Biochemist: The target is a DUF4298 domain-containing protein from Sphingobacterium: MKERIDNIIKMEDHLNKLQELVTEVEKMREKWAGAQIDFQELISYYNSSVWRDDVEAYDQGTIPSDVRCGVLSEDAIYNLIVEQHSLAIQLIKTAANILDN

The starting antibody Fv, numbered sequentially along its heavy (H:) and light (L:) chains, is: VH: EVQLVESGGGLIQPGGSLRLSCVVSGFTISEYIMSWIRQAPGKGLEWVSVILSNGYTYYADSVKGRFTISRDSSQNTLYLQMNSLRAEDTAVYYCARFHHRSLAWGQGTLVTVSS VL: DIQMTQSPSPLSASVGDRVTITCQASQDVRNMLNWYQQKPGKAPKLLIHDATTLHAGVPSRFSGSGSGTDFTFTISSLQPEDIATYYCQQPFFPPFTFGGGTKVEIK

A model of the two together, with the target as the first chain:
Amino acid sequence: MKERIDNIIKMEDHLNKLQELVTEVEKMREKWAGAQIDFQELISYYNSSVWRDDVEAYDQGTIPSDVRCGVLSEDAIYNLIVEQHSLAIQLIKTAANILDN
Amino acid sequence: EVQLVESGGGLIQPGGSLRLSCVVSGFTISEYIMSWIRQAPGKGLEWVSVILSNGYTYYADSVKGRFTISRDSSQNTLYLQMNSLRAEDTAVYYCARFHHRSLAWGQGTLVTVSS
Amino acid sequence: DIQMTQSPSPLSASVGDRVTITCQASQDVRNMLNWYQQKPGKAPKLLIHDATTLHAGVPSRFSGSGSGTDFTFTISSLQPEDIATYYCQQPFFPPFTFGGGTKVEIK
Repeated sequence: MKERIDNIIKMEDHLNKLQELVTEVEKMREKWAGAQIDFQELISYYNSSVWRDDVEAYDQGTIPSDVRCGVLSEDAIYNLIVEQHSLAIQLIKTAANILDN
Repeated sequence: EVQLVESGGGLIQPGGSLRLSCVVSGFTISEYIMSWIRQAPGKGLEWVSVILSNGYTYYADSVKGRFTISRDSSQNTLYLQMNSLRAEDTAVYYCARFHHRSLAWGQGTLVTVSS
Repeated sequence: DIQMTQSPSPLSASVGDRVTITCQASQDVRNMLNWYQQKPGKAPKLLIHDATTLHAGVPSRFSGSGSGTDFTFTISSLQPEDIATYYCQQPFFPPFTFGGGTKVEIK
């Protein structure tokens, strides 16, 4: 009886944790999919002469110091492009593994 | 000024191990994609390994399972741990800050694997 | 992995000749294609990024074109100092693969 109850508690805990995880993944997937328009705008900016002009303005110190300019770093947008693509590949692999069981 | 200085190359027997280091200055290593690239004598450039700014790593099939890329942000240093070395690993190894519009390479360090 | 195929593999040309090197990617890399120059005993130098944009300080005789999967690198008038091996490379997605290289020699 104690063994049965201990196992039921363990399995209930697994169920609850997995239900929560699936819910959070769907929530993040929906947010991520909805953000793709913003991502394309960011890529367009990065590929434009405007980005280069803004970097020049930053280097010359003409942008107010209270404006966050992380987007003007050489690496920020490029890192995001590569990291998003890498994550998409990992998600495909994870999905394949799940379906293969 | 951006500088990358590789060290740790040398002569090693097959099956041996070696750790390459790349001390960087002029930028924070964890904010960039960092890479190891090698060139065997008389051969072309071969990508070896990369560590993304978020910490994910990738390896060429020829070195997977034998080489490990890592970084130490406190020392601003990139590493390549090379185990189970083979004659075909003989090359000049370059440390690089990998960015598609801005390039920084080290001068390279020679690794020779022979008996 | 994205395969990068370069041709011709060696190339001989005379000073003043127009030199053309092609690079084909096995999948769409957008405009993310770099061209490097490597002289014997030296580290590679970036010449062109984003397929067509000259890196700072690179002479205007160098140019690049193409997008997607098919890319071209051109030296409009070969100079003696342009003897080198030229590599294409995709920075689009890891592994950031190189082409096999094209050694340019003076005839």

Structural biologist: Every structure and binding outcome here is predicted from modelled complexes rather than measured.

Biochemist: H:His99, in CDR-H3, hydrogen-bonds to the target's Tyr46 and Glu74 backbone and lies against Glu74, Asp75 and Tyr78. Tell me whether swapping it to Gly affects binding.

Structural biologist: It seems to: predicted binding improves, making this the template, our best design so far. Gly only grazes Asp75 and Tyr78, and H:Arg101 loses its bond to the target's Asn47. The contacts don't explain the gain; perhaps the loop settles more easily.

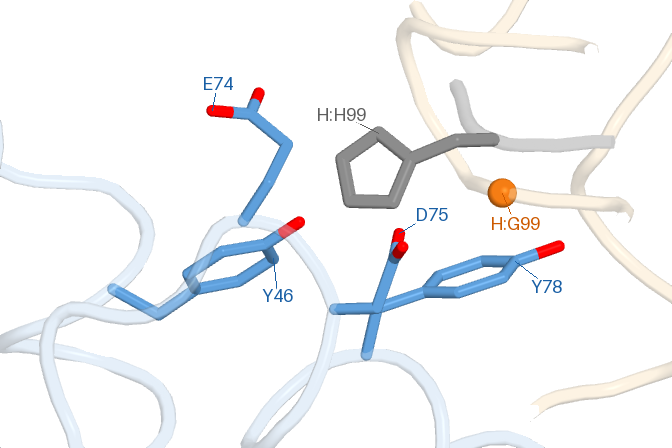
H:His99 to Gly near Tyr46, Glu74, Asp75 and Tyr78, with the old side chain gray, the new orange and target residues blue. These views use one predicted model apiece and draw its polar contacts as dashes; the description keeps to bonds found in a majority of the models.

Biochemist: Taking unprefixed residues as the target's, H:Tyr56 brushes Ser86, H:Arg101 bonds to Tyr46 near the like-charged Arg52, and L:Phe96 rests on Val82. Should swapping them to Leu, Asn and Gly, respectively, be avoided?

Structural biologist: Yes, predicted binding drops. No reliable pose emerges, and no single swap can be blamed.

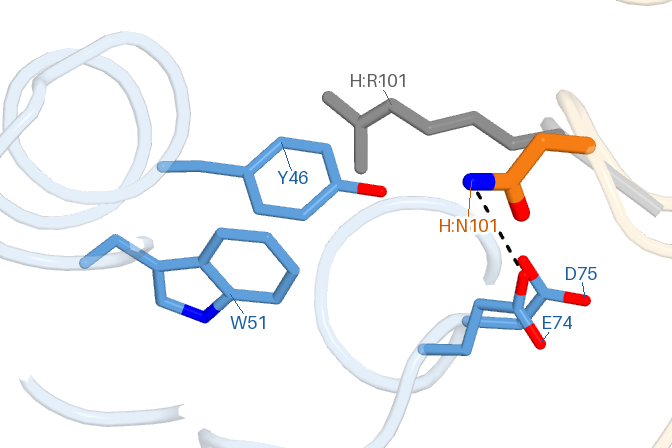
H:Arg101 to Asn, with Tyr46, Trp51, Glu74 and Asp75.

Biochemist: In CDR-H2, H:Leu52 touches Val82 and Glu83, H:Asn54 bonds to Glu83 through its backbone, and H:Tyr58 bonds to Ser86. Would H:Leu52 to Ala, H:Asn54 to Thr and H:Tyr58 to Leu tighten or loosen the grip?

Structural biologist: Loosen it greatly, the prediction says. The placement is uncertain, but shrinking several side chains may strip too much surface from this loop.

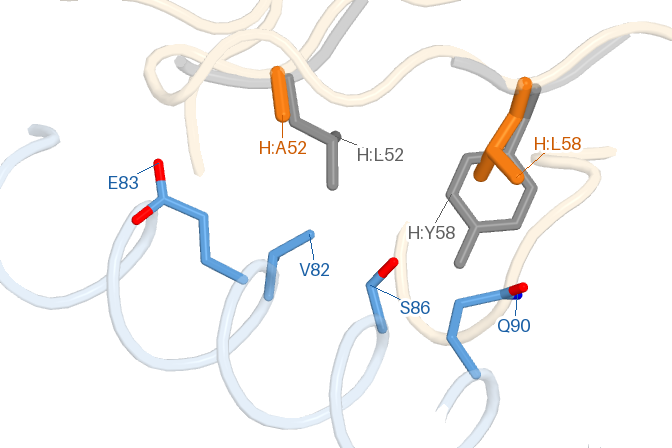
H:Tyr58 to Leu and H:Leu52 to Ala, laid onto the earlier pose, with Val82, Glu83, Ser86 and Gln90.

Biochemist: H:Tyr32 leans on Asp75, H:Asn54 on Glu83 and L:Phe96 on Val82. Where does a variant with Arg, Glu and Trp there, respectively, land relative to the template?

Structural biologist: Below it in the predictions, without a trustworthy pose. Glu could repel Glu83 and Trp could crowd Val82, but neither is isolated.

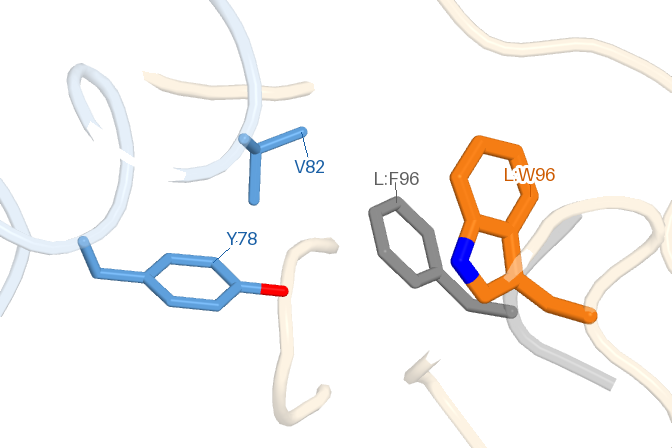
L:Phe96 to Trp, laid onto the earlier pose, with Tyr78 and Val82.

Biochemist: H:Ile33, in CDR-H1, sits against Tyr78, Asn79 and Val82. Tell me whether H:Ile33 to Thr matters.

Structural biologist: It seems to: modelled binding weakens. The pose shifts, Thr hydrogen-bonds to Asp75 and Asn79, and H:Glu31 loses its backbone bond to Asn79. The new polar contacts apparently can't replace Ile's nonpolar packing.

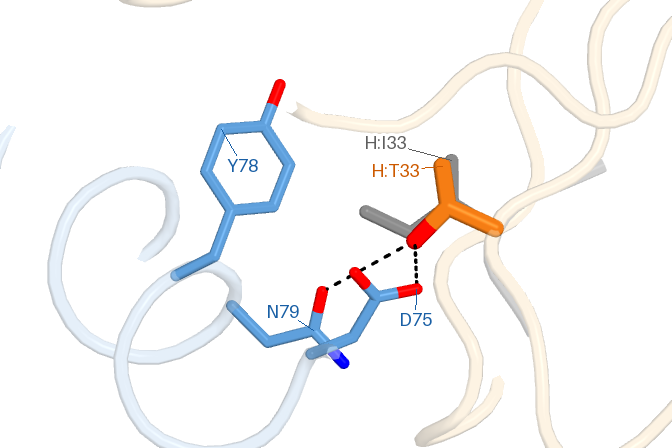
H:Ile33 to Thr, the old binder laid onto the new pose, with Asp75, Tyr78 and Asn79.

Biochemist: Should H:Ile33 to Val, at that same patch, be avoided?

Structural biologist: Yes, computed binding falls. Val hardly reaches Tyr78 and Asn79 and leaves Val82. It is nonpolar but a carbon shorter, so reach probably matters too.

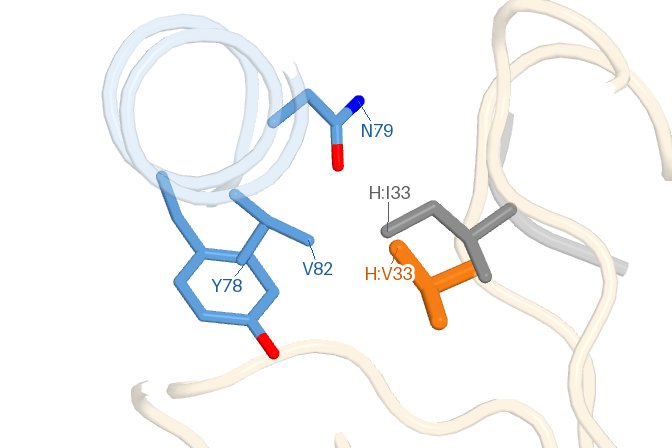
H:Ile33 to Val, with Tyr78, Asn79 and Val82.

Biochemist: In CDR-L3, L:Phe93 covers His85, Ser86 and Ile89, while L:Phe96 joins H:Ile33 on Val82. Would H:Ile33 to Ser, L:Phe93 to Tyr and L:Phe96 to Ile tighten or loosen the grip?

Structural biologist: Loosen it, by prediction, and the pose is unresolved. A small Ser fits the earlier losses at H:33, though the other swaps may contribute.

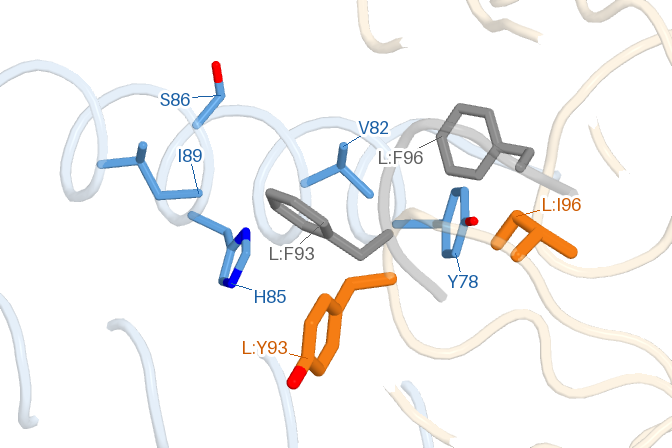
L:Phe93 to Tyr and L:Phe96 to Ile, with Tyr78, Val82, His85, Ser86 and Ile89.

Biochemist: H:Tyr58 touches and hydrogen-bonds to Ser86. Where does H:Tyr58 to Gly land?

Structural biologist: On par in the predictions, so the template stays. Gly makes no lasting contact, suggesting that bond adds little, perhaps because water serves Ser86 equally well.

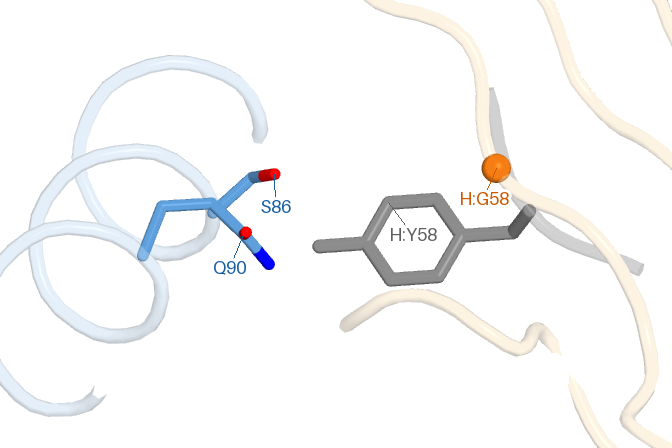
H:Tyr58 to Gly, with Ser86 and Gln90.

Biochemist: H:Tyr32 meets Asp75, H:Tyr58 meets Ser86 and H:Arg101 bonds to Tyr46. Tell me whether swapping them to Ile, Phe and Ser, respectively, affects binding.

Structural biologist: It seems to: predicted binding weakens, with no dependable pose. Since H:Tyr58 looks dispensable, I suspect the other positions.

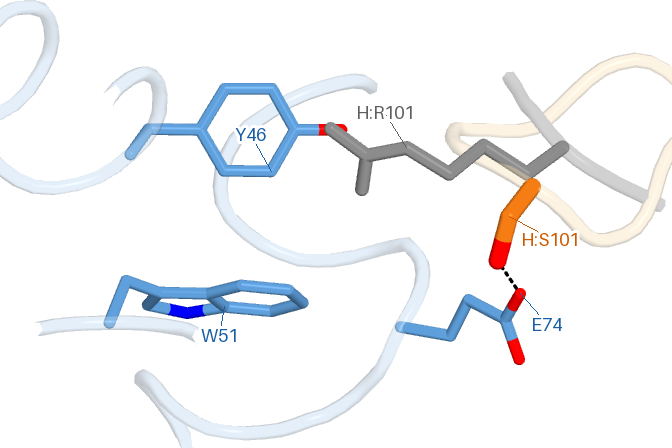
H:Arg101 to Ser, with Tyr46, Trp51 and Glu74.

Biochemist: H:Asn54 lies against Glu83 and bonds to it through the backbone. Should H:Asn54 to Ser be avoided?

Structural biologist: No, it boosts predicted binding and becomes the template. Ser keeps the backbone bond and adds one from its hydroxyl. H:Ser53's backbone also bonds to Glu83, while Glu74 gains a salt bridge with H:Arg97 and a hydrogen bond with H:Ser102. A compact, unbranched donor probably fits the carboxylate well.

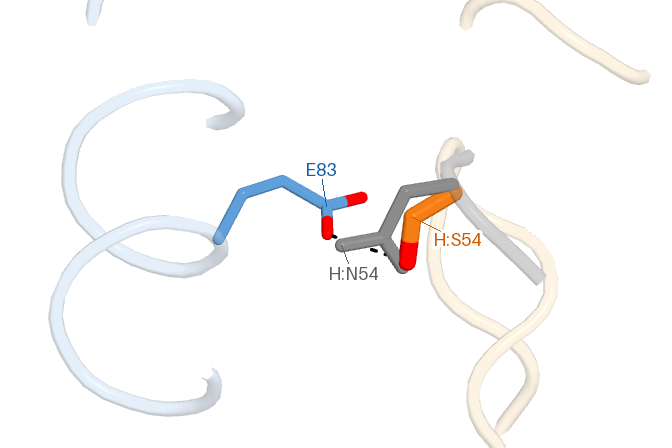
H:Asn54 to Ser, with Glu83.

Biochemist: Now H:Tyr32 skims Asn79, H:Ser53 has that backbone bond to Glu83, and H:Phe98 grazes Asp75. Would H:Tyr32 to Pro, H:Ser53 to Pro and H:Phe98 to Leu tighten or loosen the grip?

Structural biologist: Tighten it, the models say, and all three enter the template. H:Pro53 nestles against Asn79, H:Pro32 still skims it, H:Leu98 has no stable contact, and H:Leu52 leaves Val82. Prolines may stiffen the loops usefully, but this round can't divide the credit.

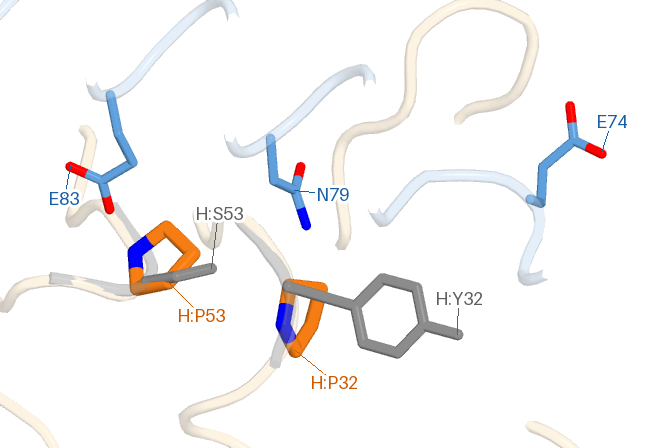
H:Ser53 to Pro and H:Tyr32 to Pro, with Glu74, Asn79 and Glu83.

Biochemist: H:Pro53 rests on Asn79, L:Arg30 has no regular partner, and L:Phe93 spans His85, Ser86 and Ile89. Where does a variant with Ser, Met and Leu there, respectively, land?

Structural biologist: Far below the template, as computed. H:Ser53 regains its backbone bond to Glu83 and L:Met30 stays unengaged. L:Leu93 reaches only His85, which L:Phe92 now loses. Reduced coverage of that helix is a plausible cause, though not isolated.

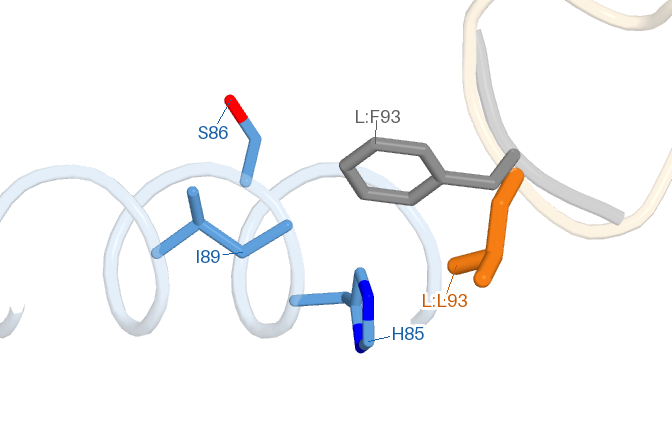
L:Phe93 to Leu, with His85, Ser86 and Ile89.

Biochemist: H:Leu52 lies on Glu83, H:Tyr56 on Gln90 and L:Phe93 on that same helical patch. Tell me whether swapping them to Thr, Lys and Trp, respectively, affects binding.

Structural biologist: It seems to: predicted binding weakens sharply. Thr bonds to Glu83, but Lys scarcely meets Gln90 and Trp misses Ser86. H:His100 and H:Arg101 lose their bonds to Tyr46's side chain, and L:Met32 leaves Tyr78. Together the swaps may unsettle the wider interface.

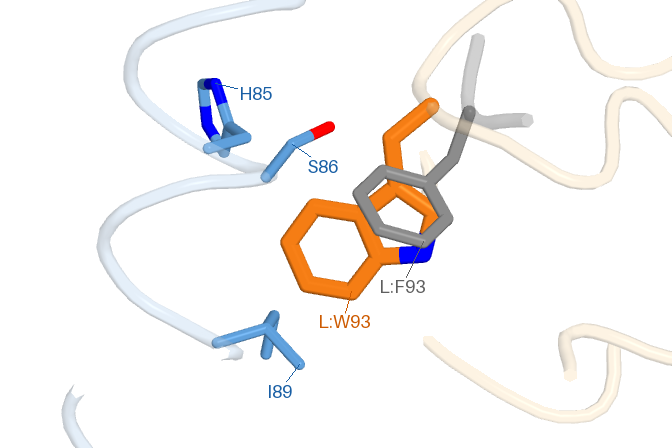
L:Phe93 to Trp, with His85, Ser86 and Ile89.

Biochemist: Should H:Tyr56 to Phe, at the Gln90 contact, be avoided?

Structural biologist: Yes, modelled binding drops. Phe still lies on Gln90, while L:Phe93 loses Ser86 and H:Ile33 gains Tyr78. The hydroxyl may suit these polar surroundings, but the contacts give no clear explanation.

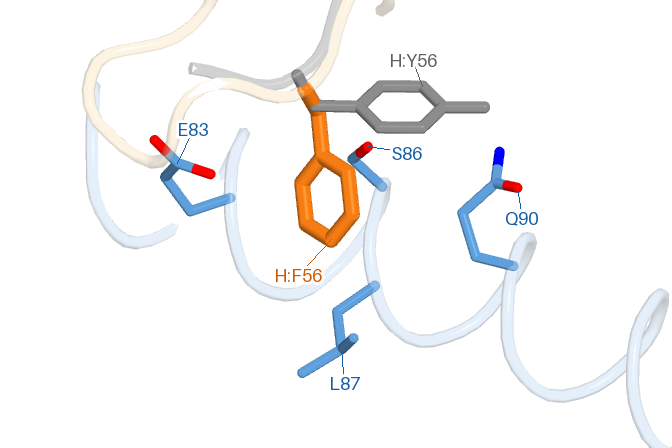
H:Tyr56 to Phe, with Glu83, Ser86, Leu87 and Gln90.

Biochemist: In this template H:Ile33 presses on Asn79 and Val82. Would H:Ile33 to Thr tighten or loosen the grip here?

Structural biologist: Loosen it greatly, by prediction. Thr only brushes those residues, H:Arg101 loses its Tyr46 bond, and L:Phe93 slips off Ser86. Ile's bulk seems to help seat the other loops.

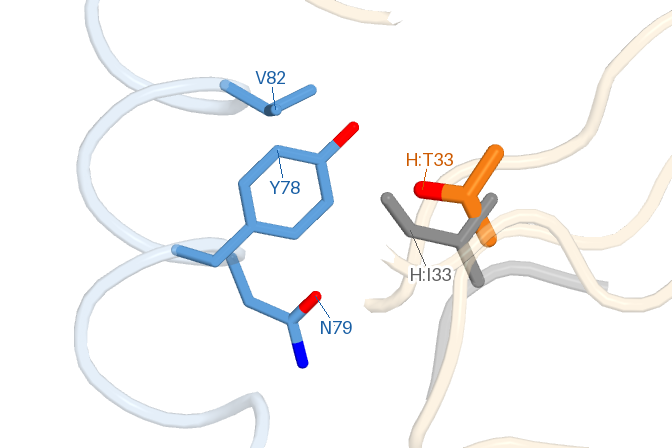
H:Ile33 to Thr, with Tyr78, Asn79 and Val82.

Biochemist: H:Pro53 sits against Asn79. Where does H:Pro53 to Ser alone land?

Structural biologist: Below the template in the predictions. Ser restores the backbone bond to Glu83 but gives up Asn79, so Pro's packing or rigidity seems worth more. The drop is smaller than when L:Met30 and L:Leu93 came along, suggesting that pair carries its own cost.

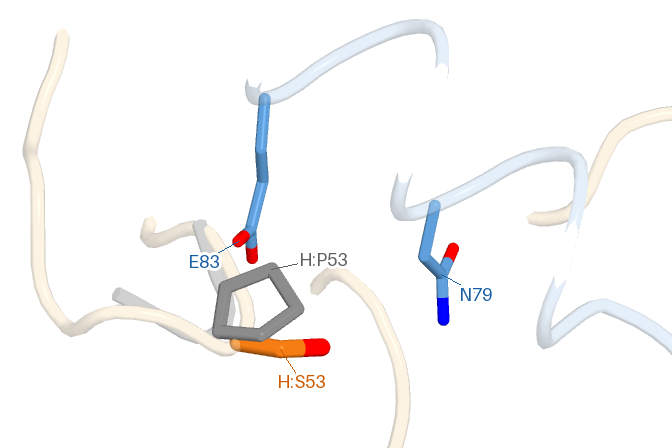
H:Pro53 to Ser, with Asn79 and Glu83.

Biochemist: Which design is best overall?

Structural biologist: The one carrying H:Tyr32 to Pro, H:Ser53 to Pro, H:Asn54 to Ser, H:Phe98 to Leu and H:His99 to Gly. It is predicted to bind far better than the start, with moderate confidence in its interface: VH: EVQLVESGGGLIQPGGSLRLSCVVSGFTISEPIMSWIRQAPGKGLEWVSVILPSGYTYYADSVKGRFTISRDSSQNTLYLQMNSLRAEDTAVYYCARLGHRSLAWGQGTLVTVSS VL: DIQMTQSPSPLSASVGDRVTITCQASQDVRNMLNWYQQKPGKAPKLLIHDATTLHAGVPSRFSGSGSGTDFTFTISSLQPEDIATYYCQQPFFPPFTFGGGTKVEIK

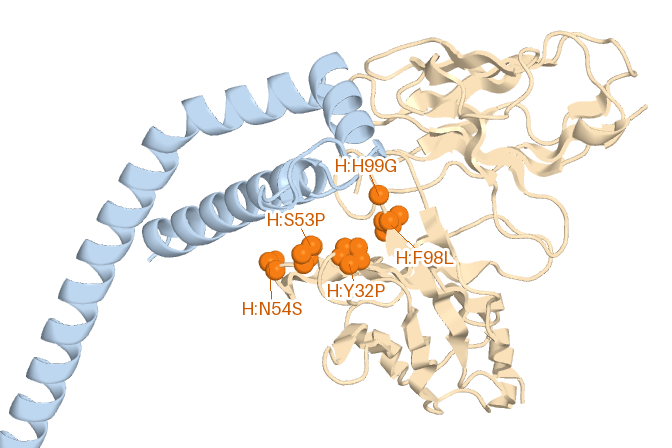
The final complex, target pale blue and binder pale orange, with side chains that differ from the start as orange spheres.

Biochemist: What does this target want from a binder?

Structural biologist: The predictions favor close packing along the helix from Tyr78 to Gln90: full-length Ile at H:33 against Asn79 and Val82, Pro at H:53 on Asn79, and Tyr at H:56 on Gln90. Phe at L:93 covers His85, Ser86 and Ile89, and Phe at L:96 covers Val82, though both change only alongside other swaps.

They also favor a small hydroxyl at H:54 for Glu83 and Gly at H:99. Beside it, H:His100 and H:Arg101 bond to Tyr46, with the Arg also pairing with Glu74. H:Tyr58 appears optional. They disfavor shortening H:Ile33, removing H:Tyr56's hydroxyl, and trading snug packing at H:33 or H:53 for extra hydrogen bonds.